Design review of a minibinder for a Fibrobacter DUF1353 protein

The target was a DUF1353 domain-containing protein from Fibrobacter, possibly just one domain of the full protein. Its site was mostly helical and rich in aromatic and basic side chains. Any effect on binding described here was computed, as were the structures, and nothing was measured.

Target sequence: MNFRLKSWDVFSWTAMRGGLFRLDNDFRAVWTDNDGKEYRFEFRRGLVWDGASVPKIFRWYLPNIDEMNLPYTLAGLVHDFCYGSECLPKDLADDLFRGTMRDAGIPRRKASFAEWLVEHFAKSHYGRKNDSHGIRFYGNMYRGR

Starting binder, 73 residues: MKVPEYKDLSDEEKEQFDEFHEIALPTHKDLLKNGKLSDEDRKRLKEIIDGIEKGKLKEPFQDSIDFLEEHLD

One stretch of the target site comprised P55, K56, I57, F58, W60 and Y61. The other comprised R108, R109, K110, S112, F113, W116, L117, H120 and F121. The binder met them with helices 1 and 3 and its terminal loops. Each candidate carried two binder replacements and was compared with the working design, the best found up to that point, beginning with the starting binder.

Candidate 1. With I to L at position 23 and D to S at position 73, the binder ranked far worse. Binder I23, in helix 1, had rested against target W116, H120 and F121, while the terminal D73 had formed a salt bridge with target R108. Leucine branches differently from isoleucine, and serine has no charge to offer arginine. Either could have mattered, but no reliable pose emerged to tell them apart.

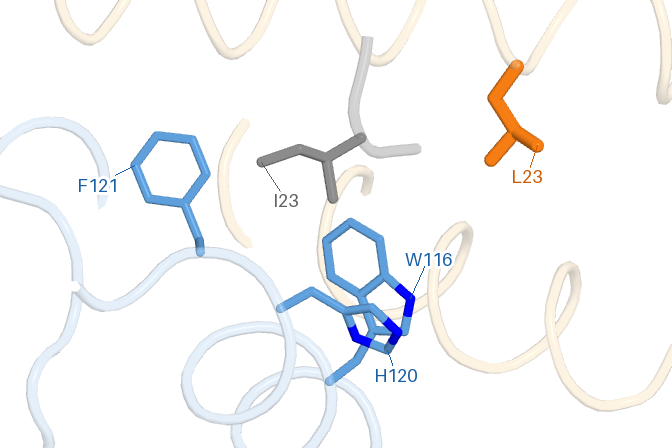
I to L at position 23 beside target W116, H120 and F121, with the old side chain in gray, the new one in orange and the target residues in blue. Dashes in these pictures mark polar contacts in a single prediction; some don't hold up in repeat predictions, and the text doesn't count them.

Candidate 2. P to V at position 4 and T to V at position 27 gave a far worse ranking. Binder P4, in the N-terminal loop, had lain against target W60, and T27 in helix 1 had hydrogen-bonded to target W116. Valine resembles threonine in shape but lacks its hydroxyl, and it constrains a loop less than proline does. These were plausible costs, though the complex could not be modelled with confidence.

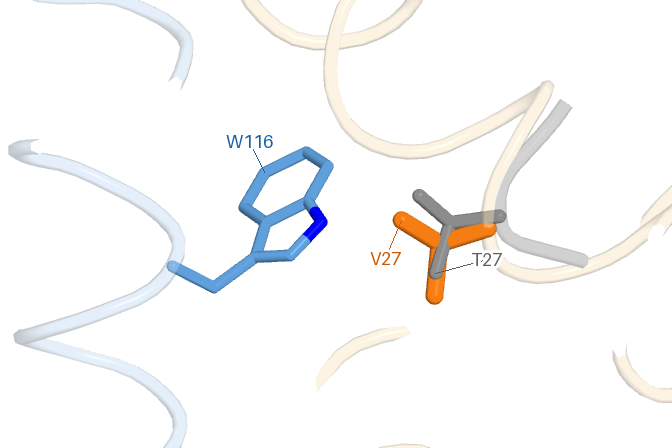
T to V at position 27, shown with target W116.

Candidate 3. The pairing of P to R at position 4 with L to K at position 72 ranked far worse. Both put a positive charge where a nonpolar side chain had covered aromatic rings: binder P4 on target W60, and binder L72, in the C-terminal loop, on target F113 and W116. The lysine may also have been repelled by the basic target residues R108 to K110. The binder's placement became uncertain.

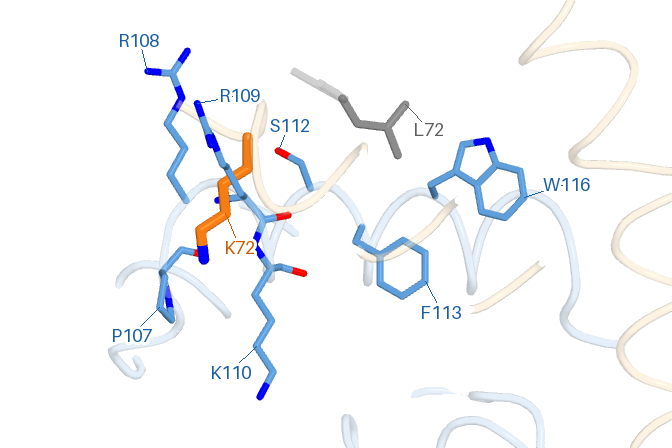
L to K at position 72, with target R108, R109, K110, F113 and W116 among the residues drawn.

Candidate 4. Replacing E to Q at position 13 and I to P at position 23 left the design ranking far worse, without a dependable pose. In helix 1, binder E13 had touched target I57, and I23 had covered target W116, H120 and F121. Glutamine removed a negative charge near target K56. Proline, lacking a backbone amide hydrogen, may have distorted the helix at a point of contact.

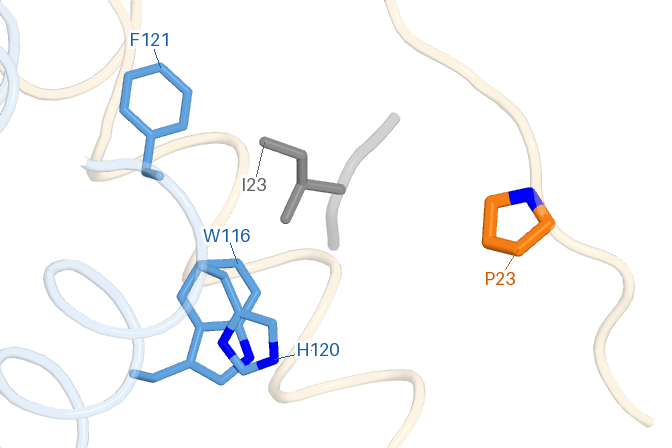
I to P at position 23, next to target W116, H120 and F121.

Candidate 5. V to M at position 3, together with E to Q at position 70, ranked far better. In the N-terminal loop, binder V3 had only grazed target W60, whereas the longer methionine settled against it. Position 70, in helix 3, stayed at the fringe of target R109. Binder F61 also gained contact with target W60, and binder I65 with target W60 and Y61. Fuller cover of the tryptophan was a likely explanation, although neither replacement was tested alone. Both entered the working design.

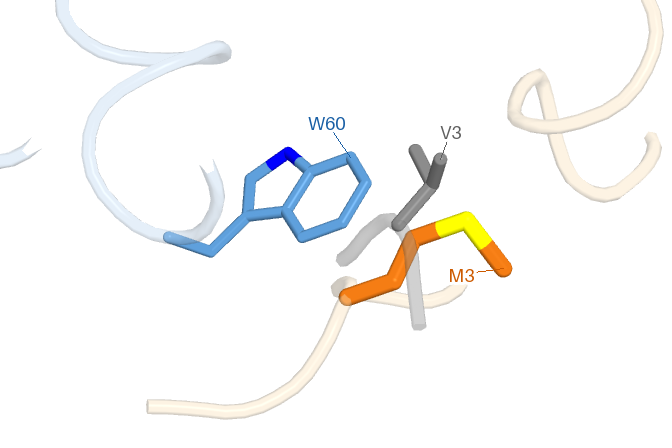
V to M at position 3, shown with target W60.

Candidate 6. A binder carrying K to F at position 2 and E to Y at position 13 ranked far worse. Binder K2, in the N-terminal loop, had hardly reached target W60, but E13 in the working design formed a salt bridge with target K56 and touched I57. A bulky, neutral tyrosine could not supply that charge pairing. No trustworthy pose was obtained, so the role of the new phenylalanine remained unknown.

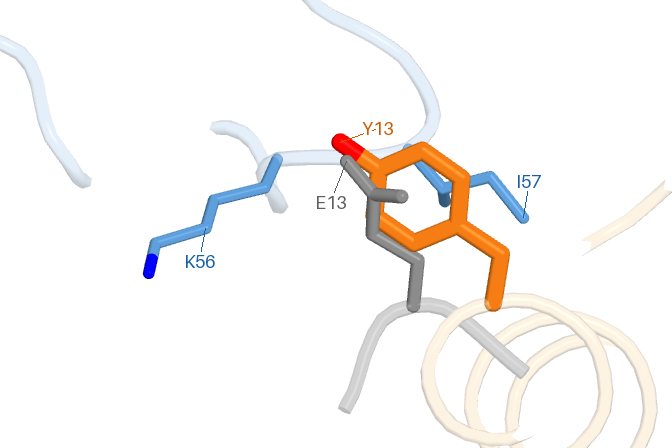
E to Y at position 13, beside target K56 and I57.

Candidate 7. The ranking was about the same after F to Q at position 61 and L to F at position 68, both in helix 3. Binder F61 had leaned on target F58 and W60, and glutamine made no lasting contact. The phenylalanine at 68 met target F113 and W116, as leucine had. Elsewhere, binder L9 reached target I57, and binder E12 formed a salt bridge with target K56. Either both positions were tolerant or gains offset losses. The working design was retained.

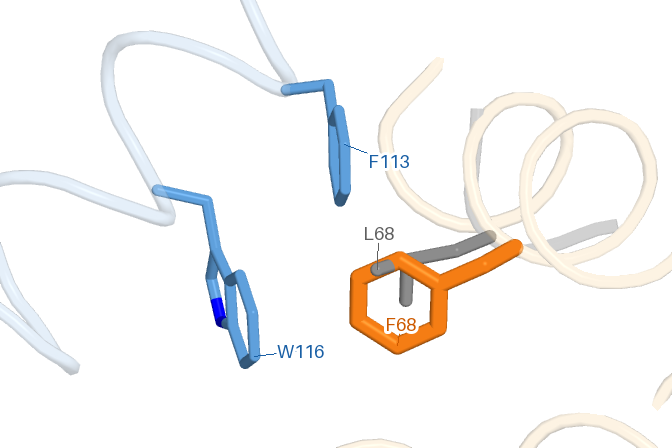
L to F at position 68, against target F113 and W116.

Candidate 8. E to L at position 13 and F to I at position 20 ranked far worse. The leucine still touched target K56 and I57 but lost the salt bridge, which binder E12 took up. In helix 1, binder F20 had spanned target F58, F113 and W116, whereas isoleucine reached only F58. Binder F61 and I65 also came away from target W60, and I65 from target Y61. New hydrogen bonds from binder T27 to target W116 and binder Q70 to the backbone of target R109 did not compensate. Isoleucine was probably too small for this aromatic cluster.

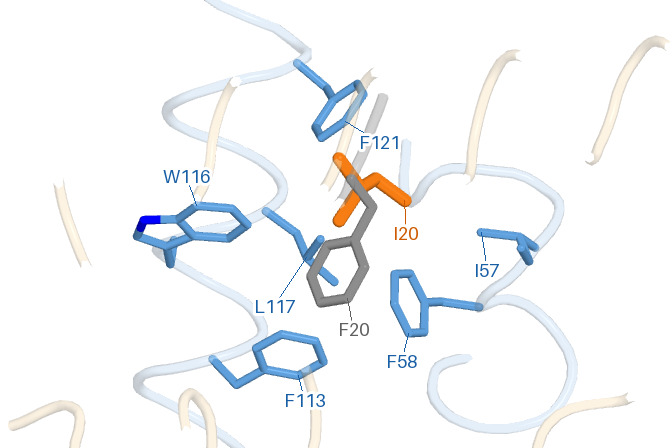
F to I at position 20, with target F58, F113 and W116 among the surrounding residues.

Candidate 9. A far worse ranking followed F to R at position 20 and D to Q at position 73. Arginine put a charge where binder F20 had nestled among target F58, F113 and W116, and burying it there would be expected to be costly. Glutamine removed the acid that had paired with target R108. The prediction gave no convincing arrangement in which to weigh these effects.

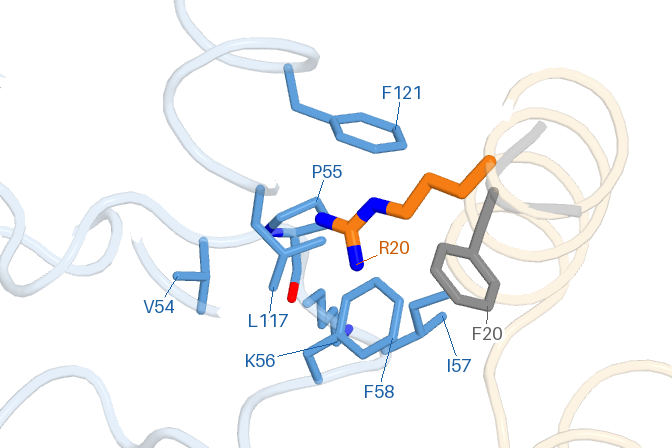
F to R at position 20, near target I57, F58, L117 and F121.

Candidate 10. With F to L at position 17 and E to L at position 69, the design ranked worse. Position 17, in helix 1, only brushed target I57 before and after. In helix 3, leucine preserved the contacts of binder E69 with target R109 and F113 but could not make its hydrogen bond to target Y61. Binder I65 also lost touch with that tyrosine, while binder L9 gained target I57. The result suggested that nonpolar contact alone was an incomplete substitute for the glutamate.

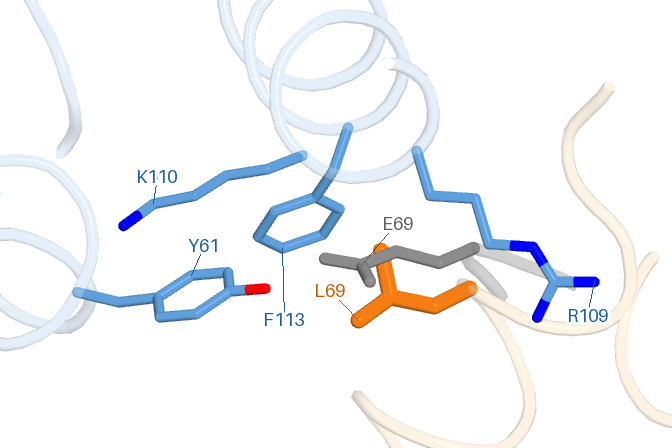
E to L at position 69, amid target Y61, R109, K110 and F113.

Candidate 11. E to R at position 13 and A to M at position 24, both in helix 1, produced a binder that ranked far worse. Arginine reversed the charge that had paired with target K56. Binder A24 had sat against target W116, where there may have been no room for methionine. Repulsion and crowding both remained conjectures, because the model did not place the binder confidently.

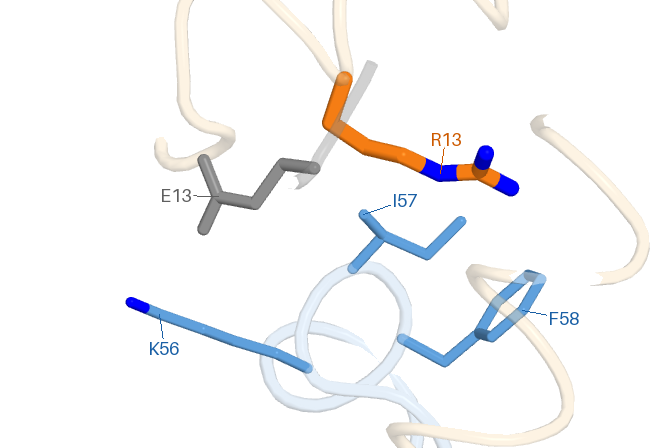
E to R at position 13, shown with target K56, I57 and F58.

Candidate 12. Combining Q to N at position 16 with E to K at position 69 ranked far worse and yielded no reliable complex. Binder Q16, in helix 1, had touched target I57 and hydrogen-bonded to its backbone, a reach the shorter asparagine may have lacked. Binder E69 had hydrogen-bonded to target Y61 and rested on R109 and F113. Lysine could not accept that bond and brought positive charge to an already basic patch.

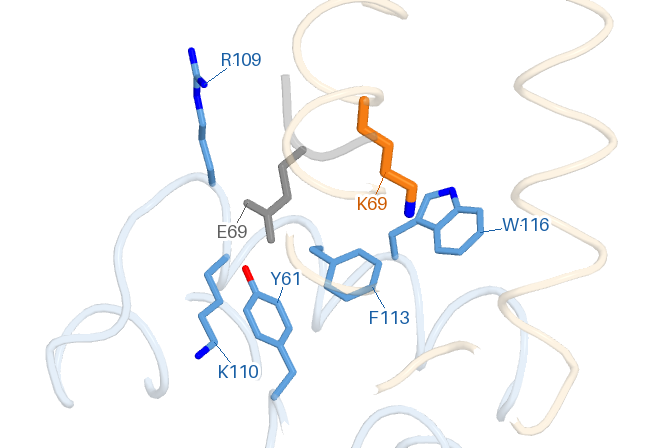
E to K at position 69, with target Y61, R109, K110, F113 and W116.

Candidate 13. After F to G at position 61 and I to N at position 65, the ranking was far worse and the pose unresolved. Binder F61 had covered target F58 and W60, and binder I65 had lain among target F58, W60, Y61 and F113. Since candidate 7 had tolerated losing F61, suspicion fell on the polar asparagine in these aromatic surroundings. Glycine, however, could also have destabilized helix 3.

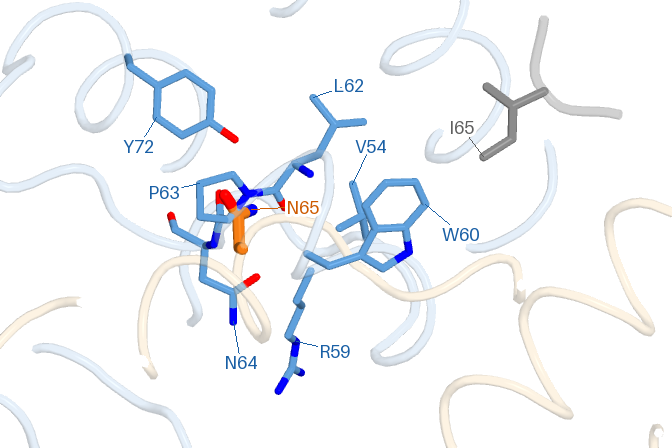
I to N at position 65, with target V54, R59, W60 and L62 among the residues drawn.

Candidate 14. D to K at position 18 and E to K at position 22 ranked better. Neither of these helix 1 positions held a persistent contact with the target before or after, so the contacts did not explain the gain. The positions lay one turn apart in an acidic stretch, and the lysines may have eased repulsion within the binder itself. Both were carried into the working design.

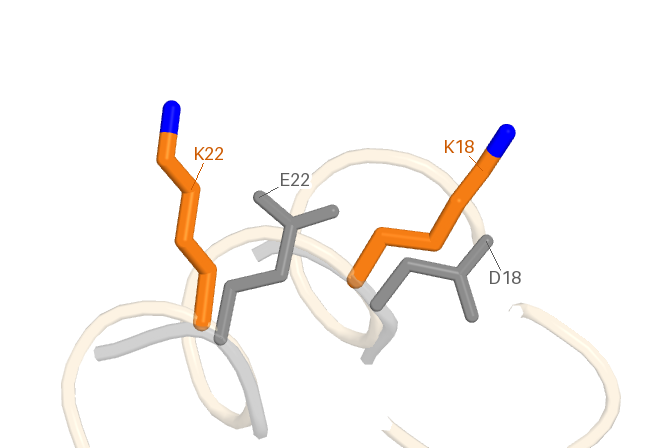
D to K at position 18 and E to K at position 22, with no target residue close enough to be drawn.

Candidate 15. The binder with G to K at position 51 and Q to E at position 70 ranked far worse. Binder G51, in helix 2, had made no regular target contact, and Q70 had only skimmed target R109. The old contacts thus offered little explanation, and no credible new pose was found. Glycine can adopt backbone angles that lysine disfavors, so the binder's own fold may have suffered.

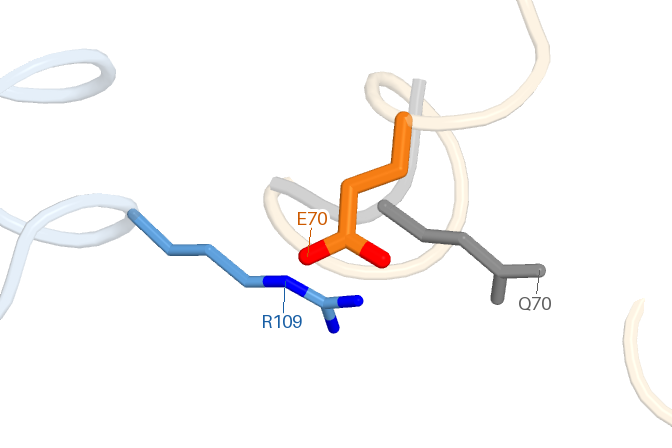
Q to E at position 70, beside target R109.

Candidate 16. P to A at position 60 and Q to E at position 70, both in helix 3, ranked better. Binder position 60 stayed clear of the target, and position 70 remained marginal to target R109. Binder E12 gained contact with target K56, and binder T27 both packed against and hydrogen-bonded to target W116. Binder I65 lost target W60 and Y61, and binder L72 lost target S112. Alanine may have regularized the helix and adjusted the fit. Because E70 also appeared in candidate 15, the lysine at 51 became the likelier cause of that decline. A60 and the restored E70 joined the working design.

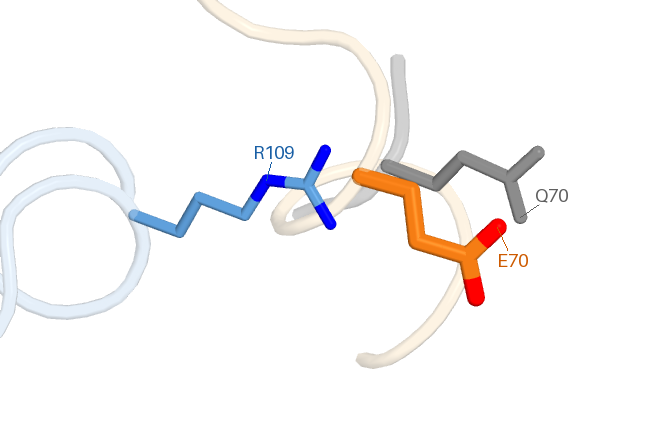
Q to E at position 70, shown with target R109.

Candidate 17. M to V at position 3 and A to P at position 60, each a return to the starting residue, ranked far worse. Valine still touched target W60, and binder position 60 still made no steady contact. The losses lay in other pairs: binder L9 with target I57, binder E12 with target K56, and the packing of binder T27 on target W116. This supported keeping M3 and A60 together, perhaps because they helped seat helix 1, but did not separate their contributions.

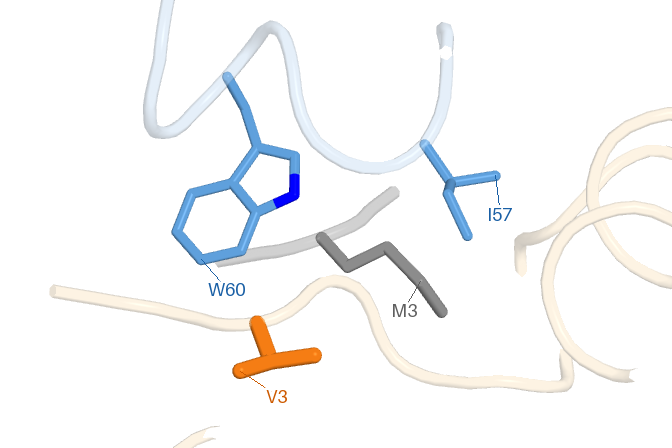
M to V at position 3, near target I57 and W60.

Candidate 18. The design ranked far worse with F to I at position 20 and L to F at position 72. Binder F20 had by then been touching target F58, F113, W116, L117 and F121, and isoleucine probably underfilled that space, as in candidate 8. Binder L72 had rested on target F113 and W116, where a rigid ring may have fitted less well. No pose was firm enough to check either idea.

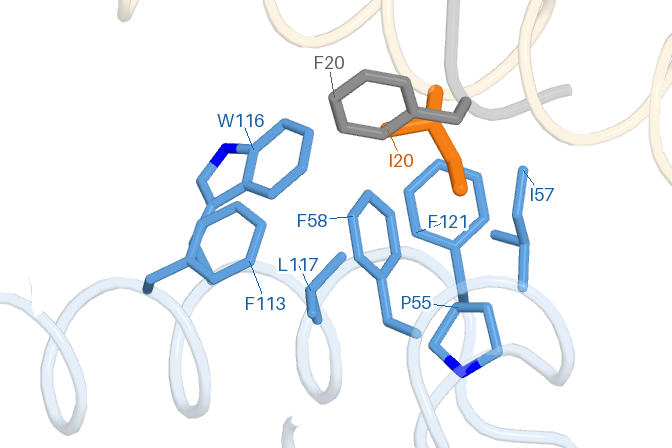
F to I at position 20, surrounded by target F58, F113, W116, L117 and F121.

Candidate 19. K to M at position 2 and E to W at position 69 resulted in a far worse ranking. Methionine, like binder K2, made only glancing contact with target W60. Binder E69 had hydrogen-bonded to target Y61 and packed against Y61, K110 and F113. Tryptophan kept Y61 and K110 and added R109, but lost both F113 and the hydrogen bond. As in candidate 10, hydrophobic bulk seemed a poor exchange for an acid beside this tyrosine and its basic neighbors.

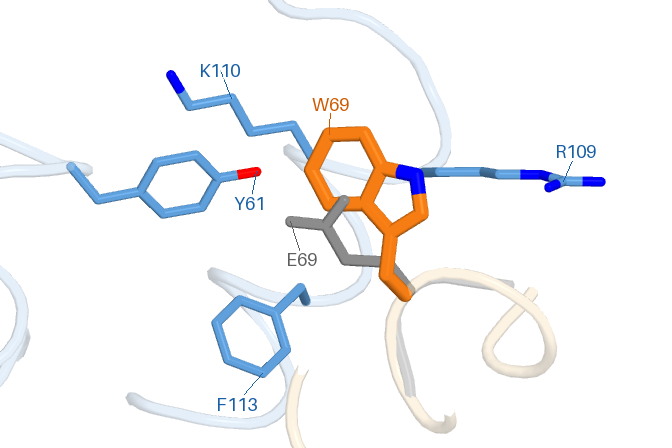
E to W at position 69, among target Y61, R109, K110 and F113.

The best design overall was candidate 16, which ranked far better than the starting binder and had a confidently predicted interface. It retained V to M at position 3, D to K at position 18, E to K at position 22 and P to A at position 60.

Final binder: MKMPEYKDLSDEEKEQFKEFHKIALPTHKDLLKNGKLSDEDRKRLKEIIDGIEKGKLKEAFQDSIDFLEEHLD

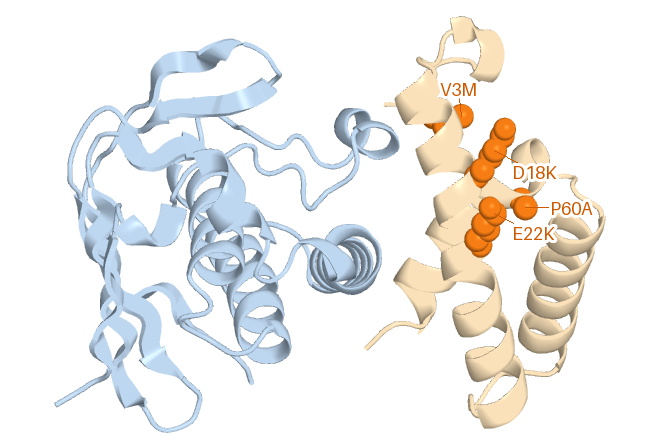
The whole final complex, with the target in pale blue, the binder in pale orange and the side chains that differ from the start as orange spheres.

The predictions favored nonpolar cover over the target's aromatic residues, though paired replacements left individual preferences as inferences. At the center, binder position 20 appeared to need a large aromatic side chain reaching target F58, F113, W116, L117 and F121. Around it, binder I23, a small A24, I65 and L72 covered the same patch, with either leucine or phenylalanine acceptable at 68 in the settings tested. Binder M3 and P4 covered target W60. Away from the interface, the favored designs kept G51 and carried K18, K22 and A60.

At the rim, the predictions favored specific polar partners: binder E12 and E13 near target K56, binder Q16 at the backbone of target K56 and I57, binder T27 at target W116, binder E69 at target Y61, and binder D73 at target R108. They argued against shrinking F20, putting charged or polar groups into the nonpolar core, placing proline at position 23, or giving up the acids at positions 13, 69 and 73 that faced the target's basic edges.